Antibody variants against a Paeniglutamicibacter DUF6457 protein

An arginine projected from a helix of the target, a DUF6457 domain-containing protein from Paeniglutamicibacter, toward both chains of an antibody Fv. All structures and binding effects here were computed, not measured.

Target: MTERENEKHSLDRWSQKLSNALHILDLKPDNPLILDLAAQSARSVDPSAGPISAFYVGYAAALAASSGQVDAQEAMRSAAQTAMTLCQDGNDQDPGSGGWAETAQ

Starting design: VH: EVQLVESGGGLVQPGGSLRLSCAASGYDPGVWFANWVRQAPGKGLEWVGDISRESGITNYNQNFKDRFTISRDKSKNTAYLQMNSLRAEDTAVYYCAREKFGEGFILVILYWGQGTLVTVSS VL: DIQMTQSPSSLSASVGDRVTITCRASESNSYSGNNELNWFQQKPGKAPKLLIYSASKLQSGVPSRFSGSGSGTDFTLTISSLQPEDFATYYCHQTYKNRVAFGQGTKVEIK

Numbering ran sequentially along each chain. The arginine, target Arg43, initially formed salt bridges with heavy-chain Asp50 and Glu99. Each variant was built from and compared with the best design so far, called the reference.

Heavy-chain Leu107Phe changed a CDR-H3 leucine resting against target Arg43. Next to the reference, the variant was predicted to bind worse. No reliable pose emerged, but the ring may have been too bulky beside the arginine.

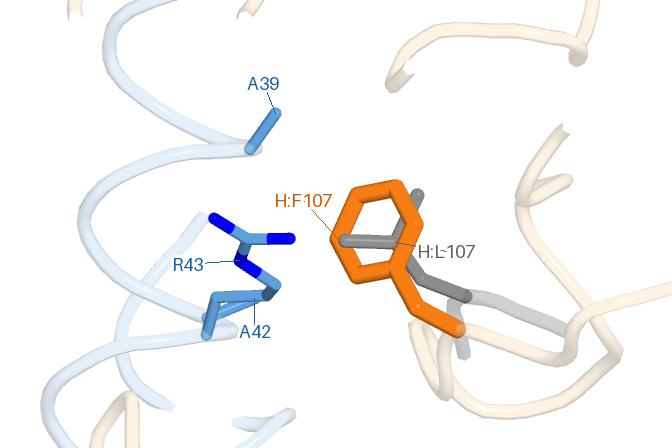
Heavy-chain Leu107Phe, with the old side chain gray, the new one orange, and target Ala39, Ala42 and Arg43 blue. Dashes in these pictures mark polar contacts in a single prediction; some don't hold up in repeat predictions, and the text doesn't count them.

Heavy-chain Phe101Leu removed a CDR-H3 ring covering target Ala39. The finding was that it weakened the modelled interaction. The variant's placement was uncertain; leucine perhaps covered the small alanine less fully.

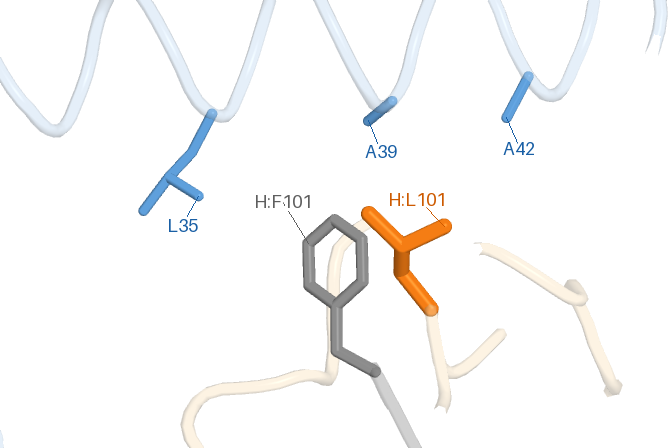
Heavy-chain Phe101Leu near target Leu35, Ala39 and Ala42.

Heavy-chain Asn59Phe replaced a CDR-H2 residue that grazed target Arg43. Once it was in the sequence, predicted affinity was lower. New contacts could not be assigned, though a large nonpolar ring plausibly suited these polar surroundings poorly.

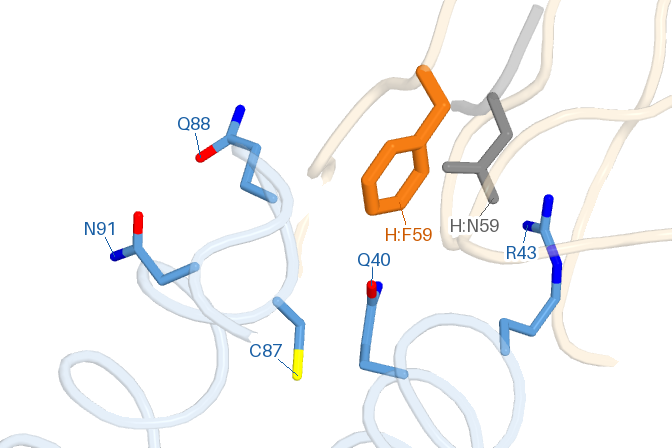
Heavy-chain Asn59Phe near target Gln40, Arg43 and Gln88.

Heavy-chain Phe101Glu put an acid in place of the ring on target Ala39. The variant's computed affinity decreased, and its pose was unresolved. Together with the leucine result, this suggested a need for a broad hydrophobic face here.

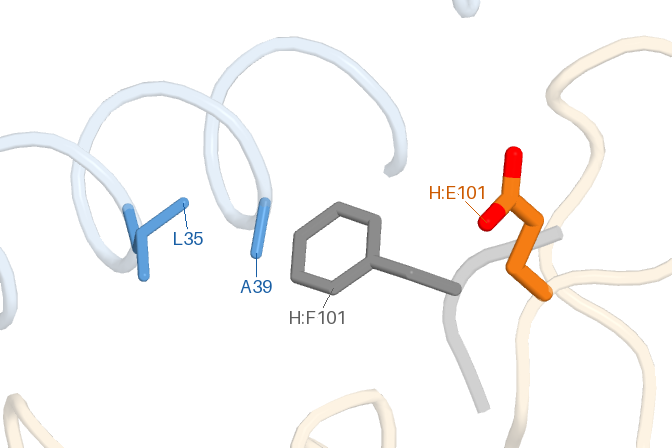
Heavy-chain Phe101Glu, overlaid on the reference pose, near target Leu35 and Ala39.

Heavy-chain Phe33Asp was paired with light-chain Val100Glu. The CDR-H1 phenylalanine had lain across target Ala39, Gln40 and Arg43, while the CDR-L3 valine only brushed Arg43. The pair was predicted to lower affinity and gave no dependable pose. Extra negative charge near the arginine apparently could not replace packing, although neither mutation was tested alone.

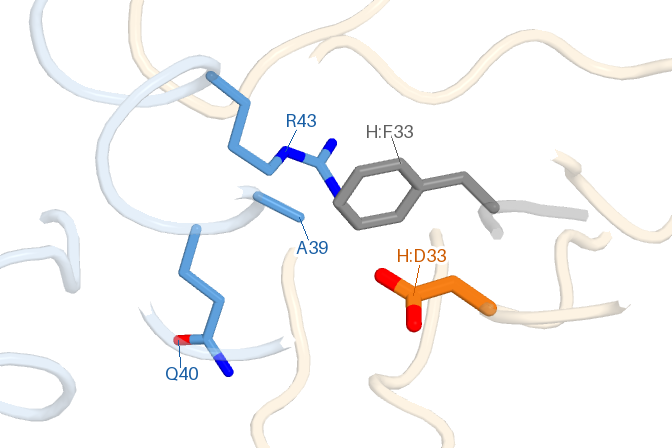
Heavy-chain Phe33Asp near target Ala39, Gln40 and Arg43.

Heavy-chain Pro29Val altered a CDR-H1 proline touching target Arg4 and Glu7. Compared with the reference, modelled binding was worse. The geometry was uncertain, but valine may have given up proline's rigidity without reaching any new surface.

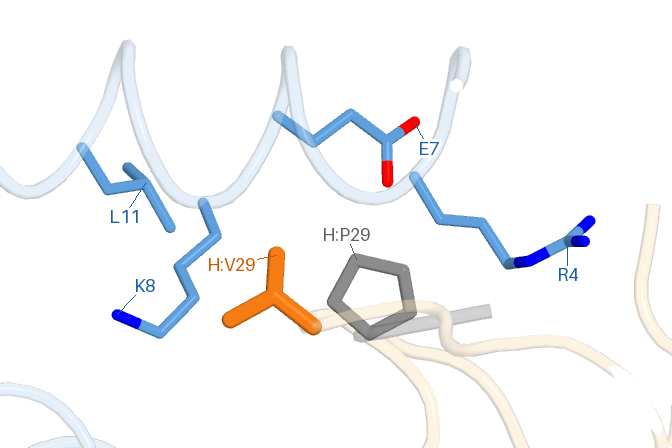
Heavy-chain Pro29Val near target Arg4, Glu7, Lys8 and Leu11.

Heavy-chain Ile57Tyr enlarged a CDR-H2 residue lying against target Gln40 and Gln88. Its effect was to weaken the predicted interaction. With no trustworthy pose, crowding by the ring remained only a guess.

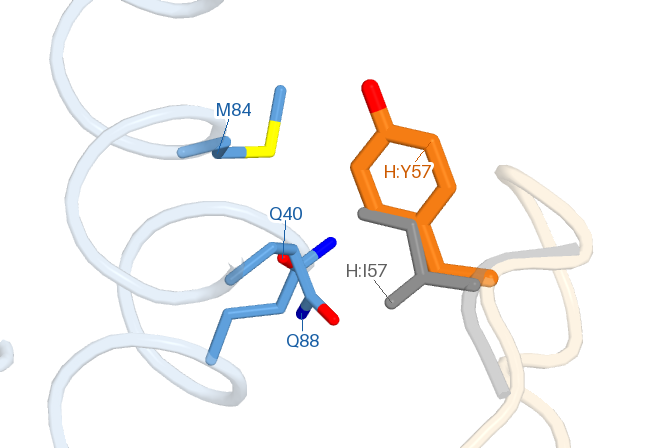
Heavy-chain Ile57Tyr near target Gln40, Met84 and Gln88.

Heavy-chain Pro29Tyr exchanged the proline on target Arg4 and Glu7 for an aromatic residue. With it in place, computed affinity was higher, and the variant became the reference. Tyrosine packed against target Lys8, Leu11 and Leu35, probably reaching a hydrophobic patch that valine could not. Elsewhere, heavy-chain Tyr27 met target Glu5, heavy-chain Phe101 met target Leu35, and light-chain Ser32 hydrogen-bonded to target Asp46, while light-chain Thr95 left target Arg43.

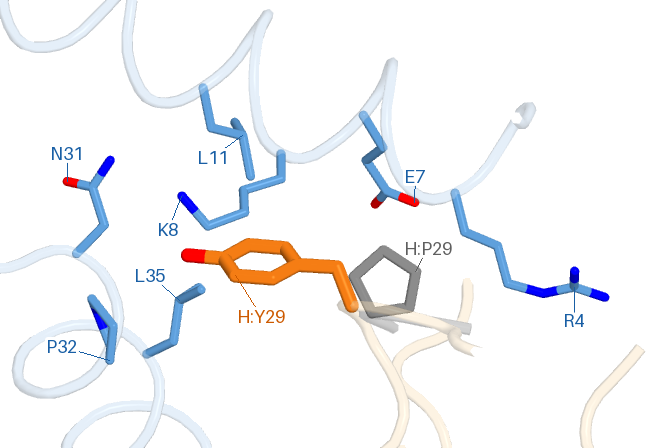
Heavy-chain Pro29Tyr near target Arg4, Glu7, Lys8, Leu11 and Leu35.

Heavy-chain Lys100Arg changed a CDR-H3 lysine that had no persistent target contact. Predicted affinity increased, and the mutation was kept. The arginine formed a salt bridge with target Glu7, likely helped by its longer reach and broad guanidinium group. This seemingly outweighed repulsion from nearby target Arg4.

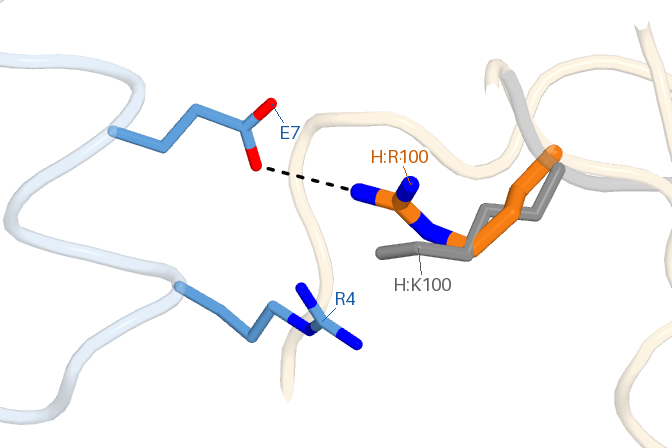
Heavy-chain Lys100Arg near target Arg4 and Glu7.

Heavy-chain Asp28Ser and Phe33Leu came together. The aspartate had formed a salt bridge with target Arg4 while sitting near the like-charged Glu7, and the phenylalanine had covered target Ala39, Gln40 and Arg43. The mutations were predicted to lower affinity sharply, leaving no credible pose. Losing a charge pair and an aromatic face at once was a plausible cause, but their shares could not be separated.

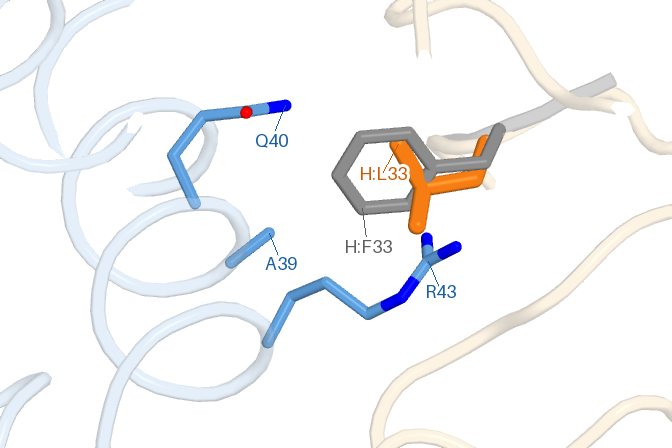
Heavy-chain Phe33Leu near target Ala39, Gln40 and Arg43.

Heavy-chain Gly30Leu was combined with light-chain Glu36Leu. The glycine had just reached target Glu7, and the CDR-L1 glutamate had skimmed target Ala42, Arg43 and Pro47. Against the reference, the variant was predicted to bind better, so both mutations were carried forward. Light-chain Leu36 settled on target Pro47, whereas heavy-chain Leu30 only brushed target Glu7, Leu11 and Leu35. Heavy-chain Trp32 and Leu107 lost their packing with target Ala39 and Arg43, respectively. A nonpolar partner for the proline may have helped, though neither leucine could be credited alone.

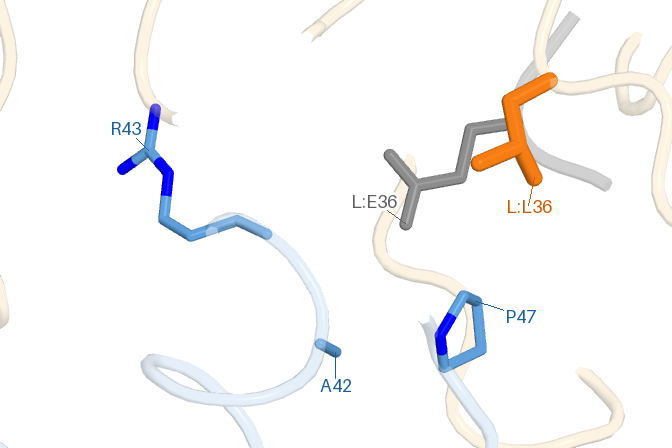
Light-chain Glu36Leu near target Ala42, Arg43 and Pro47.

Heavy-chain Tyr29Pro and Ile106Phe replaced the tyrosine on target Lys8, Leu11 and Leu35 and a CDR-H3 isoleucine on target Pro47. The upshot was a weaker modelled interaction. Proline touched target Arg4 and Lys8 but neither leucine, while phenylalanine kept the Pro47 contact. Given the earlier single mutation at position 29, losing tyrosine was the likelier cause.

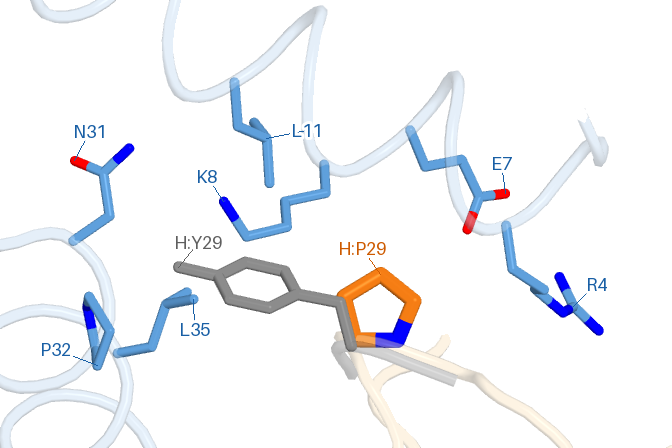
Heavy-chain Tyr29Pro near target Arg4, Lys8, Leu11 and Leu35.

Heavy-chain Phe33Asn and Thr58Met changed the ring over target Ala39, Gln40 and Arg43 and a threonine at the edge of target Gln88. Once both were present, expected affinity was lower. Asparagine made only glancing contacts, and methionine bonded to Gln88 through its backbone. Among other shifts, heavy-chain Tyr29 traded target Leu35 for Pro32. Loss of the ring may have dominated, as every variant lacking it fared worse, though each carried a second mutation.

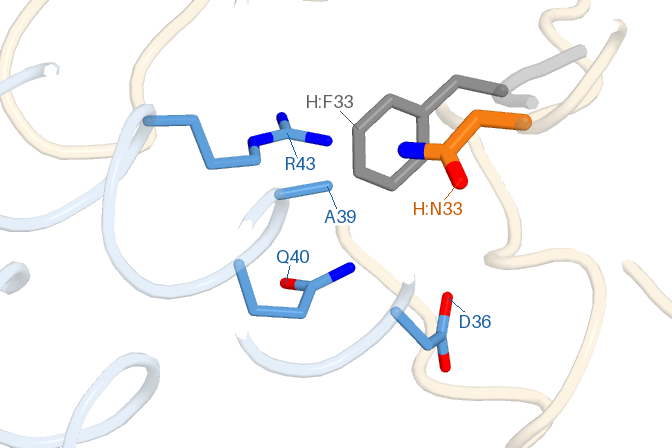
Heavy-chain Phe33Asn near target Asp36, Ala39, Gln40 and Arg43.

Heavy-chain Arg100Glu reversed the charge that paired with target Glu7 and lay close to target Arg4. The variant's predicted affinity decreased. Glutamate found no lasting partner, not even Arg4, suggesting that the bridge to Glu7 was what mattered.

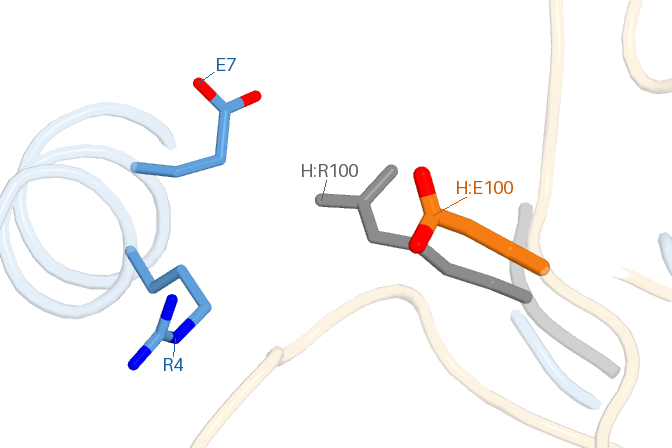
Heavy-chain Arg100Glu near target Arg4 and Glu7.

Heavy-chain Glu54Tyr and Arg100Trp replaced a CDR-H2 glutamate against target Pro32 and Asp36 and the arginine paired with target Glu7. Together they were expected to lower affinity. Tyrosine kept the glutamate's contacts and added target Leu33, tryptophan leaned on target Arg4, and heavy-chain Glu99 and Leu107 regained target Arg43. These additions apparently did not repay the lost Glu7 bridge, though the tyrosine's own effect remained unknown.

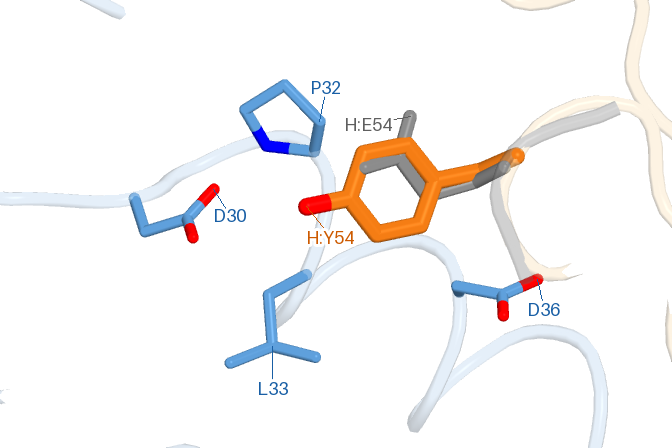
Heavy-chain Glu54Tyr near target Pro32, Leu33 and Asp36.

Heavy-chain Trp32Arg replaced a CDR-H1 ring that lay on target Pro32, Leu35 and Asp36 and hydrogen-bonded to that aspartate. The variant was predicted to bind about as well as the reference, which stayed unchanged. Arginine formed a salt bridge with target Asp36, bonded to the Pro32 backbone, and ran along Leu35 and Ala39. Its charged tip and aliphatic stem probably stood in for the polar and nonpolar parts of tryptophan.

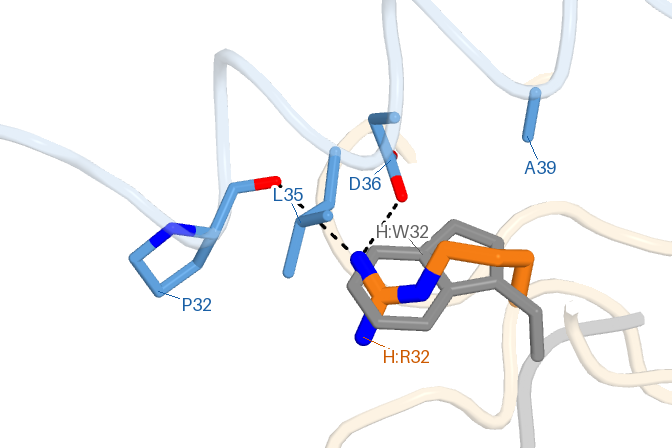
Heavy-chain Trp32Arg near target Pro32, Leu35, Asp36 and Ala39.

The best design carried heavy-chain Pro29Tyr, Gly30Leu and Lys100Arg with light-chain Glu36Leu. It was predicted to bind far better than the starting design, with a confidently modelled interface.

Final design: VH: EVQLVESGGGLVQPGGSLRLSCAASGYDYLVWFANWVRQAPGKGLEWVGDISRESGITNYNQNFKDRFTISRDKSKNTAYLQMNSLRAEDTAVYYCARERFGEGFILVILYWGQGTLVTVSS VL: DIQMTQSPSSLSASVGDRVTITCRASESNSYSGNNLLNWFQQKPGKAPKLLIYSASKLQSGVPSRFSGSGSGTDFTLTISSLQPEDFATYYCHQTYKNRVAFGQGTKVEIK

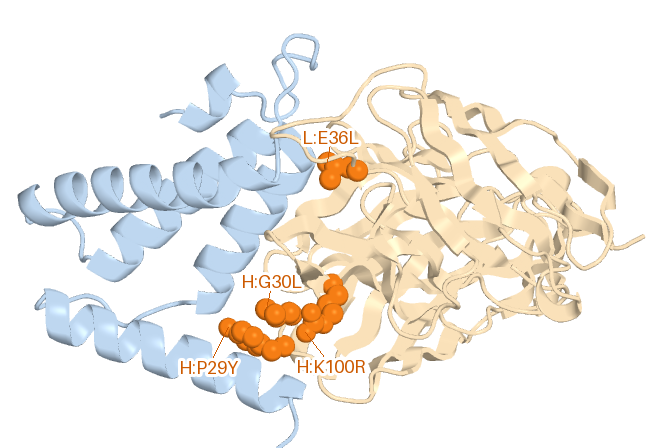
The final complex, with the target pale blue, the binder pale orange, and side chains that differ from the start as orange spheres.

Overall, the predictions favored heavy-chain aromatics along the target helices: tyrosine at 29 for target Lys8, Leu11 and Leu35, phenylalanine at 101 for target Leu35 and Ala39, and probably phenylalanine at 33 for target Ala39, Gln40 and Arg43. They also favored heavy-chain Arg100 opposite target Glu7, in a design that retained heavy-chain Asp28 and Asp50 as partners for target Arg4 and Arg43. Heavy-chain position 32 accepted tryptophan or arginine, each able to pack while bonding to target Asp36. Nonpolar heavy-chain Ile106 and light-chain Leu36 met target Pro47, and light-chain Asn98 held the target backbone at Arg43 and Cys87. The predictions disfavored the rings tried at heavy-chain 57, 59 and 107, smaller or acidic replacements for those three aromatics, and giving up the Glu7 salt bridge.